Q: The target is a DUF7793 domain-containing protein from Flavobacteriales.

Target sequence: MQKNAYLENDFCEYWIDEYGVVHEIFKSTFRHLDLPVAKQIVADRLKVSAGVARPLYVELGKATKMDRAANRYLSTGPAMECLTATGILVRDQIEKLGANLYTGFFQPSVPTKFFTDKEKAMTWLRNYTQDALN

Starting binder: DDDDDDDDEEKKLFVFGALVDGFFDAAGEDDEELDKLEELLEKRDYSSFFSVIKNNGSYSSSDLKNFASAIRKHADDFFSKDDKDEVLAFLDEL

Backbone model:
Amino acid sequence: MQKNAYLENDFCEYWIDEYGVVHEIFKSTFRHLDLPVAKQIVADRLKVSAGVARPLYVELGKATKMDRAANRYLSTGPAMECLTATGILVRDQIEKLGANLYTGFFQPSVPTKFFTDKEKAMTWLRNYTQDALN
Amino acid sequence: DDDDDDDDEEKKLFVFGALVDGFFDAAGEDDEELDKLEELLEKRDYSSFFSVIKNNGSYSSSDLKNFASAIRKHADDFFSKDDKDEVLAFLDEL
Repeated sequence: MQKNAYLENDFCEYWIDEYGVVHEIFKSTFRHLDLPVAKQIVADRLKVSAGVARPLYVELGKATKMDRAANRYLSTGPAMECLTATGILVRDQIEKLGANLYTGFFQPSVPTKFFTDKEKAMTWLRNYTQDALN
Repeated sequence: DDDDDDDDEEKKLFVFGALVDGFFDAAGEDDEELDKLEELLEKRDYSSFFSVIKNNGSYSSSDLKNFASAIRKHADDFFSKDDKDEVLAFLDEL
């Protein structure tokens, strides 16, 4: 897969694929999503997107702790500014159910779905690229 | 014997915990209040758990309805057979 606009920090890698989807892939050593990390995630998403609204694909890897303030920050407000949709890969159907129950009380401004299959996530996200929306 | 990592108690704790966390995070509750609620659930003290939620005036009627609806929809994922009837009775009072 072709990688454009590559950016890396201590916990995450970002790139834009050939379809215009932003990939946000957490490193296998990442464990704890706190508010400072969430703020850095948003800043790096905005930097990679460079003012073009794009669908976002996320792999959280092996993260085992996500602070409530961080999740709120990522779910509302500035975190959604350069997104057209978000697809998040989770490990199994139990995590998918939990993620859906958790987020059901938040009303993200863009379509947001959880998947257990990367290819299904990518197929869905490609409906939200600038080419597909136009 | 259990299948691999298919522990019913572990799944129920995870899934119900996610619902509770989402409801209270969306309402803006702090970590201390959520920790208190989680302790009540670990003790299976549903009476106190729902009383705390019911007596907190910051939840909208719509949020409480959505919370109760999610519990009813997924009760078999959250509770043992014996606990389910007790919890559903408390939901009728919300």

All structures and binding effects here are computed predictions, with no experimental measurements behind them.

What happens in the first trial, which mutates the binder's valine 15 to leucine, glycine 22 to serine and alanine 26 to serine?

A: The calculation strongly disfavors it. In helix 1, Val15 rests on the target's Leu97, Gly22 grazes its aromatic residues, and Ala26 meets its Phe105 and Phe106. The variant has no reliable bound position, and no single mutation can be blamed.

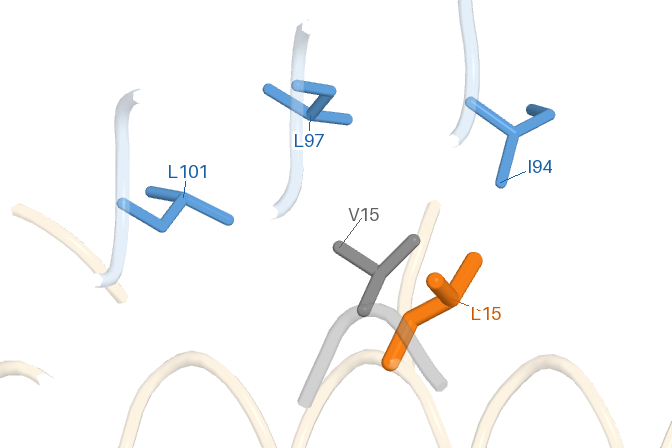
Valine 15 to leucine, overlaid on the earlier pose near Ile94, Leu97 and Leu101, with the old side chain gray, the new one orange and target residues blue. Only one of the repeated predictions is pictured each time, with dashes for its possible hydrogen bonds; only those that persist from model to model count as bonds in the text.

Q: And alanine 18 to phenylalanine, alanine 26 to aspartate and leucine 34 to glutamate?

A: Binding is predicted to weaken sharply. These residues originally touch the target's Gly98, phenylalanine pair and Arg68, respectively. Added bulk or charge could explain why docking becomes uncertain.

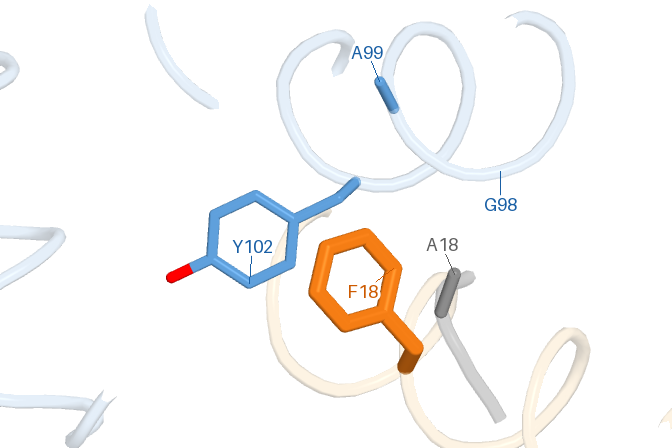
Alanine 18 to phenylalanine, overlaid on the earlier pose near Gly98 and Tyr102.

Q: What about leucine 19 to lysine alone?

A: It ranks far lower. Leu19 lies against the target's Leu101 and Phe105, and with lysine no convincing complex forms. Burying a charge in that greasy patch is probably costly.

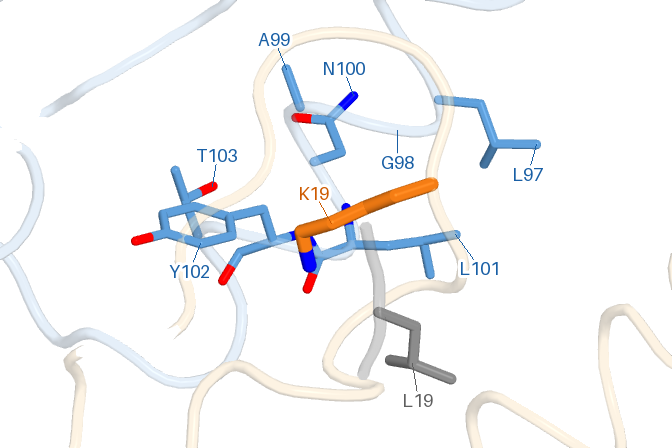
Leucine 19 to lysine, overlaid on the earlier pose near Leu101 and Tyr102.

Q: How does phenylalanine 24 to valine fare?

A: The modelled interaction gets stronger, making this the incumbent. Phe24, in helix 1, has no lasting target contact, while valine brushes the target's Arg68. The binder's Val15 also reaches the target's Ile94, so the benefit may be indirect.

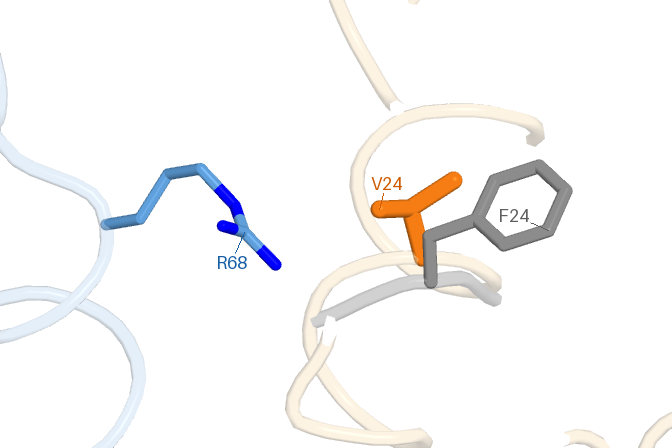
Phenylalanine 24 to valine, with the target's Arg68.

Q: With Val24 carried forward, what does alanine 26 to isoleucine do?

A: It is expected to be a much weaker binder. Alanine's methyl group nestles against the target's Phe105 and Phe106, whereas isoleucine leaves the placement uncertain, suggesting little spare room.

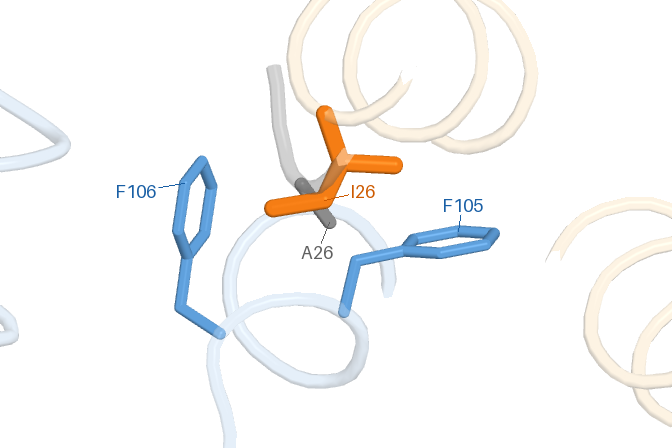
Alanine 26 to isoleucine, with the target's Phe105 and Phe106.

Q: What of leucine 19 to proline, phenylalanine 23 to methionine and aspartate 30 to serine?

A: The combination ranks far lower and has no dependable pose. Leu19 and Phe23 both touch the target's Phe105, and Asp30, in a loop, makes a backbone hydrogen bond with its Arg68. Proline could disrupt helix 1, though its effect is not isolated.

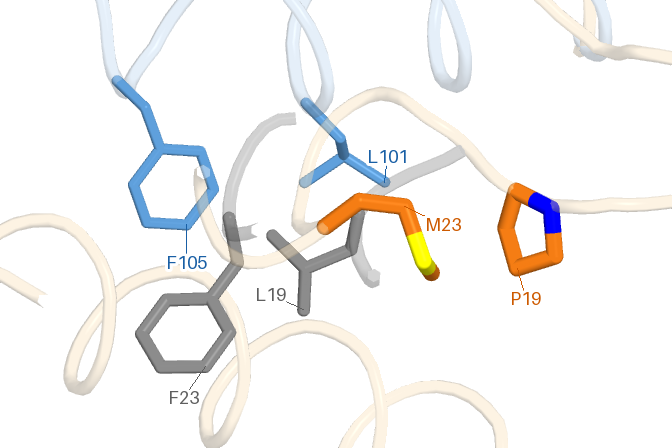
Leucine 19 to proline and phenylalanine 23 to methionine, overlaid on the earlier pose near Leu101 and Phe105.

Q: And aspartate 30 to serine, alanine 70 to proline and aspartate 77 to serine?

A: This is predicted to weaken binding. Ser30 loses the bond to the target's Arg68. In helix 4, Ser77 only skims the target's Leu97, where aspartate sat snugly, and Pro70 grazes its Leu101 as alanine did. The binder's Phe14 and Phe67 also lose contact with the target's Glu95 and Phe105, respectively.

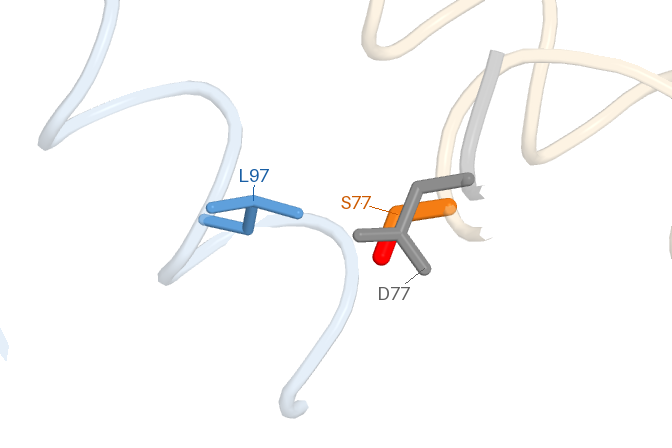
Aspartate 77 to serine, with the target's Leu97.

Q: How about valine 15 to leucine, phenylalanine 23 to methionine and aspartate 63 to lysine?

A: The modelled interaction gets much weaker. Val15 touches the target's Ile94 and Leu97, while Phe23 and, faintly, Asp63 meet its Phe105. The variant cannot be placed reliably, so the three effects remain entangled.

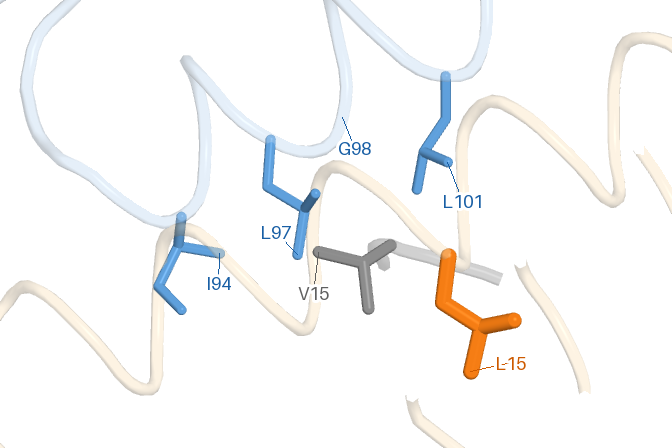
Valine 15 to leucine, overlaid on the earlier pose near Ile94, Leu97 and Leu101.

Q: What comes of valine 15 to histidine, aspartate 30 to tryptophan and aspartate 63 to leucine?

A: They are heavily disfavored by the calculation, which finds no trustworthy pose. The mutations alter residues facing the target's Ile94 and Leu97, its Arg68 and its Phe105, and any could be responsible.

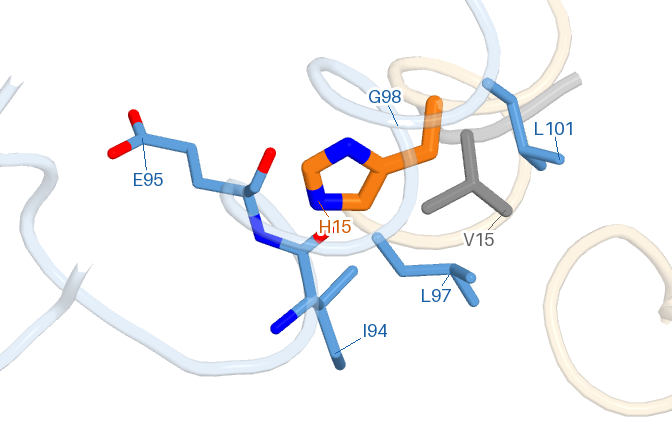
Valine 15 to histidine, with the target's Ile94, Leu97 and Leu101.

Q: And glutamate 29 to methionine?

A: Predicted binding is far weaker. Glu29, in the loop after helix 1, makes a backbone hydrogen bond with the target's Arg68, and methionine gives no settled complex. That bond alone does not explain this, but negative charge near the arginine may matter.

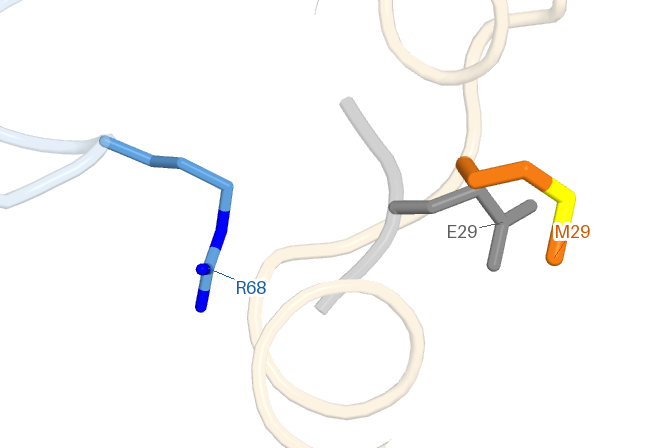
Glutamate 29 to methionine, with the target's Arg68.

Q: What does alanine 26 to leucine do?

A: It ranks far lower. As with isoleucine, alanine's fit against the target's Phe105 and Phe106 gives way to uncertain docking. Being hydrophobic is apparently not enough when space is tight.

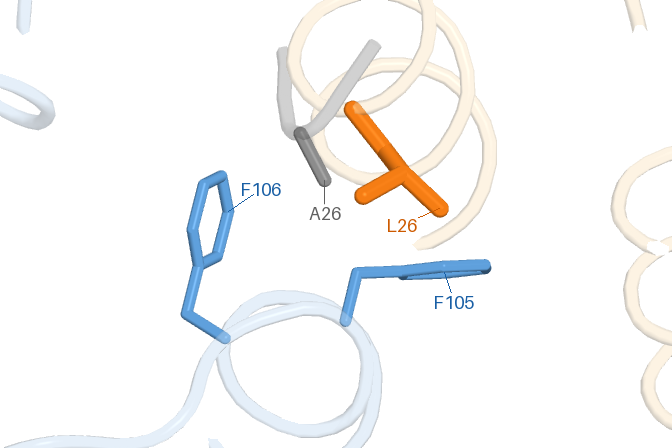
Alanine 26 to leucine, with the target's Phe105 and Phe106.

Q: What about leucine 19 to valine, aspartate 21 to isoleucine and asparagine 66 to isoleucine?

A: A much weaker binder is expected. The pose shifts, and Val19 adds the target's Gly98 and Tyr102 to leucine's contacts. Ile21 gives up aspartate's contact with Tyr102, while Ile66 only skirts the target's Phe105, as asparagine did. The binder's Phe14 leaves the target's Ile94 and Glu95, and Val15 leaves Leu97. New contacts near the start of helix 1 apparently cannot compensate.

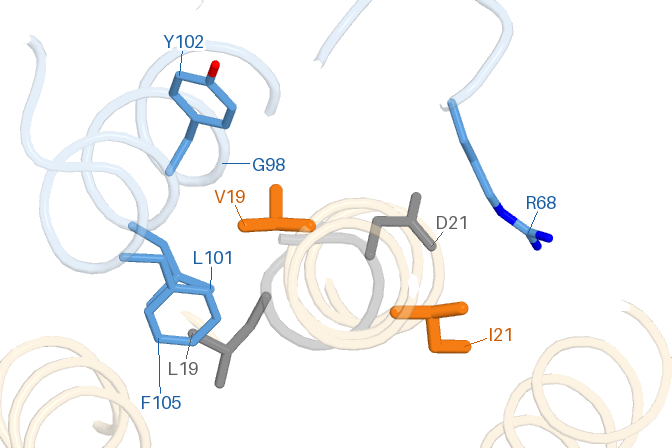
Leucine 19 to valine and aspartate 21 to isoleucine, with the target's Arg68, Leu101, Tyr102 and Phe105.

Q: And aspartate 21 to tyrosine?

A: It ranks about level, so the incumbent stays. Tyrosine keeps the contact with the target's Tyr102, adds Arg68 and hydrogen bonds to Asn71. The binder's Asp31 and Asp35 gain salt bridges, but Asp25 loses one, and Val15 and Ala26 each lose a hydrophobic contact. The changes seem to cancel.

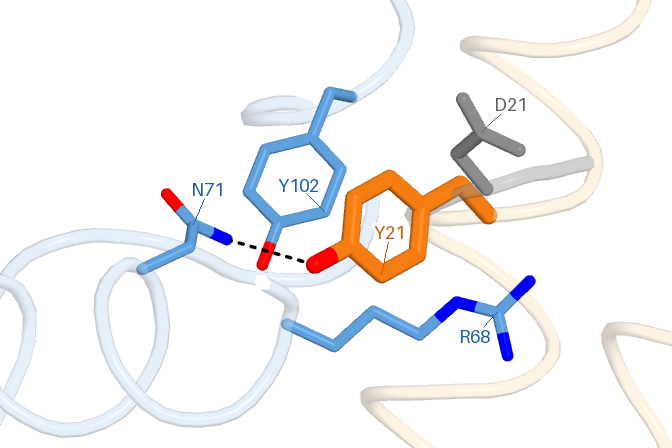
Aspartate 21 to tyrosine, with the target's Arg68, Asn71 and Tyr102.

Q: How does phenylalanine 67 to histidine fare?

A: The calculation strongly disfavors it. Phe67 reaches from helix 4 to the target's Phe105, and histidine yields no reliable complex. A more polar ring may suit this hydrophobic setting poorly.

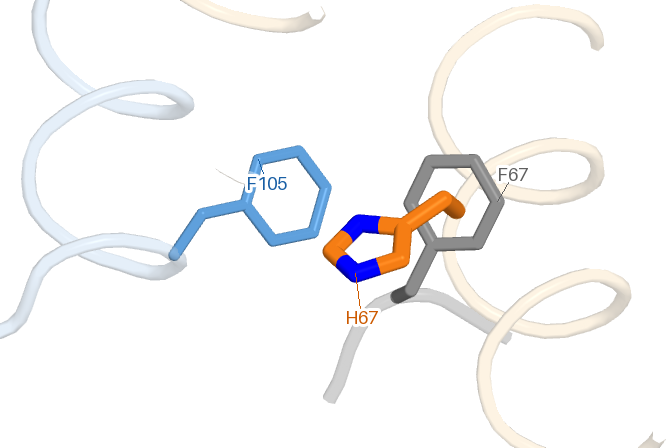
Phenylalanine 67 to histidine, with the target's Phe105.

Q: And valine 15 to histidine by itself?

A: This is predicted to weaken binding greatly. Valine lies against the target's Ile94 and Leu97, and histidine alone is enough to unsettle the pose. Those aliphatic side chains probably need a nonpolar partner.

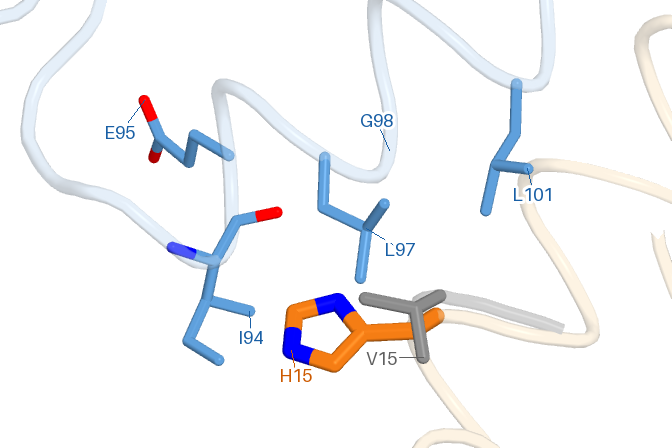
Valine 15 to histidine, overlaid on the earlier pose near Ile94, Leu97 and Leu101.

Q: What of phenylalanine 67 to valine?

A: The modelled interaction is far weaker, with no clear pose to replace the one where Phe67 meets the target's Phe105. Taken with histidine, this suggests a need for a large hydrophobic group, perhaps partly to support the binder's own fold.

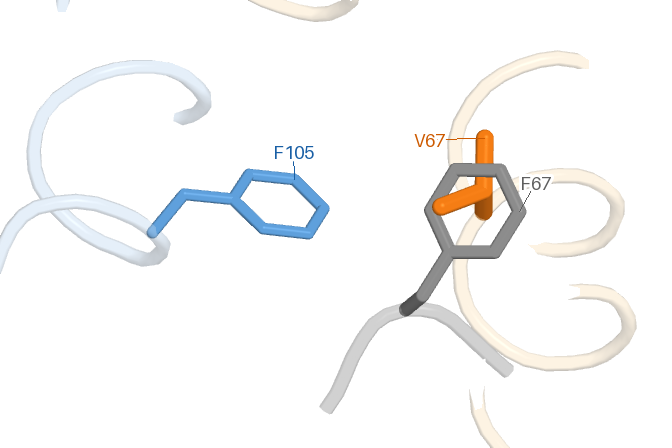
Phenylalanine 67 to valine, with the target's Phe105.

Q: What happens with alanine 18 to asparagine?

A: It is favored by the calculation and becomes the incumbent. Like alanine, asparagine sits against the target's Gly98, whose missing side chain may leave room for modest growth. The binder's Asp25 trades its salt bridge with the target's Arg68 for contacts with Arg72 and Phe106, and Asp31 pairs with Arg72, though Val15 loses Ile94. The gain may come from this rearrangement.

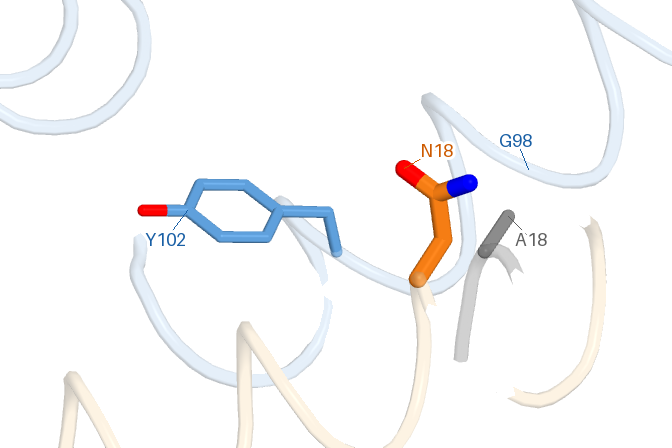
Alanine 18 to asparagine, with the target's Gly98 and Tyr102.

Q: Keeping Asn18, what about valine 15 to leucine, aspartate 25 to serine and lysine 73 to leucine?

A: The trio is predicted to strengthen binding and becomes the incumbent. Leu15 spans the target's Ile94, Leu97 and Leu101, where valine reached only Leu97. Ser25 replaces a salt bridge to the target's Arg72 with a hydrogen bond, keeping Phe106 but losing Tyr102. Residue 73 makes no lasting target contact either way, and the binder's Asn66 and Phe67 leave the target's Phe105. Leucine's reach may help, but it is not isolated, and it also appeared in two disfavored combinations.

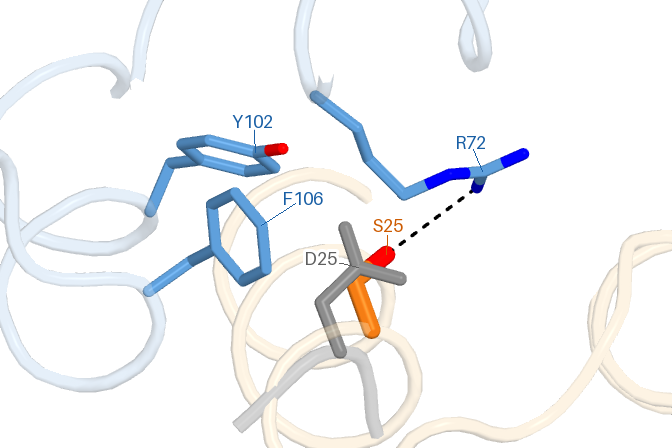
Aspartate 25 to serine, with the target's Arg72, Tyr102 and Phe106.

Q: And histidine 74 to isoleucine?

A: It ranks far lower. His74, in helix 4, leans on the target's Leu101, and isoleucine leaves docking unresolved. The contacts do not explain why, though shape may matter more than hydrophobicity here.

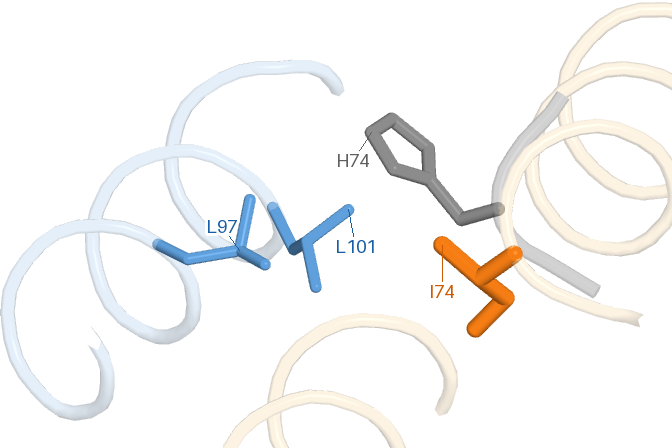
Histidine 74 to isoleucine, overlaid on the earlier pose near Leu97 and Leu101.

Q: Which design is best overall?

A: The incumbent with Leu15, Asn18, Val24, Ser25 and Leu73 ranks far higher than the start, and its interface is predicted with confidence.

Final binder: DDDDDDDDEEKKLFLFGNLVDGFVSAAGEDDEELDKLEELLEKRDYSSFFSVIKNNGSYSSSDLKNFASAIRLHADDFFSKDDKDEVLAFLDEL

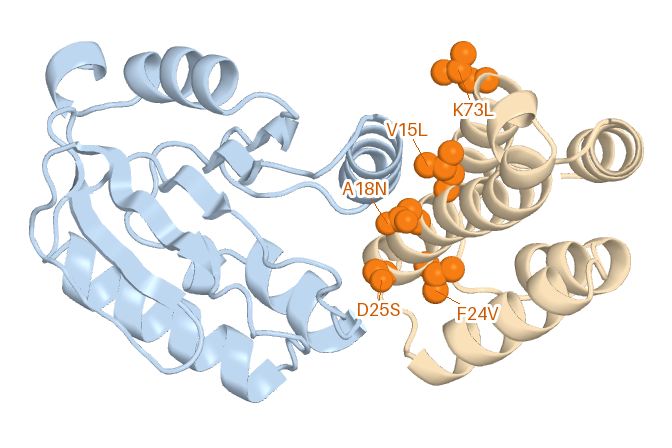
The final complex, with the target pale blue, the binder pale orange and the side chains that differ from the start as orange spheres.

Q: What does this target want from a binder?

A: The predictions favor a hydrophobic face on helix 1, with Phe14, Leu15, Leu19 and Phe23 covering the target's Ile94, Leu97, Leu101 and Phe105. They favor asparagine over alanine opposite the target's Gly98, and a small alanine at binder position 26 against Phe105 and Phe106. In helix 4, His74 and Phe78 meet the target's Leu101, and Phe67 is best kept even without a steady contact.

The target's Arg68 and Arg72 suit acidic or polar partners, supplied by the binder's Asp31, Asp35, Glu38 and Ser25. The calculations argue against histidine at binder position 15, lysine at 19, bulk at 26, methionine at 29, smaller side chains at 67 and isoleucine at 74.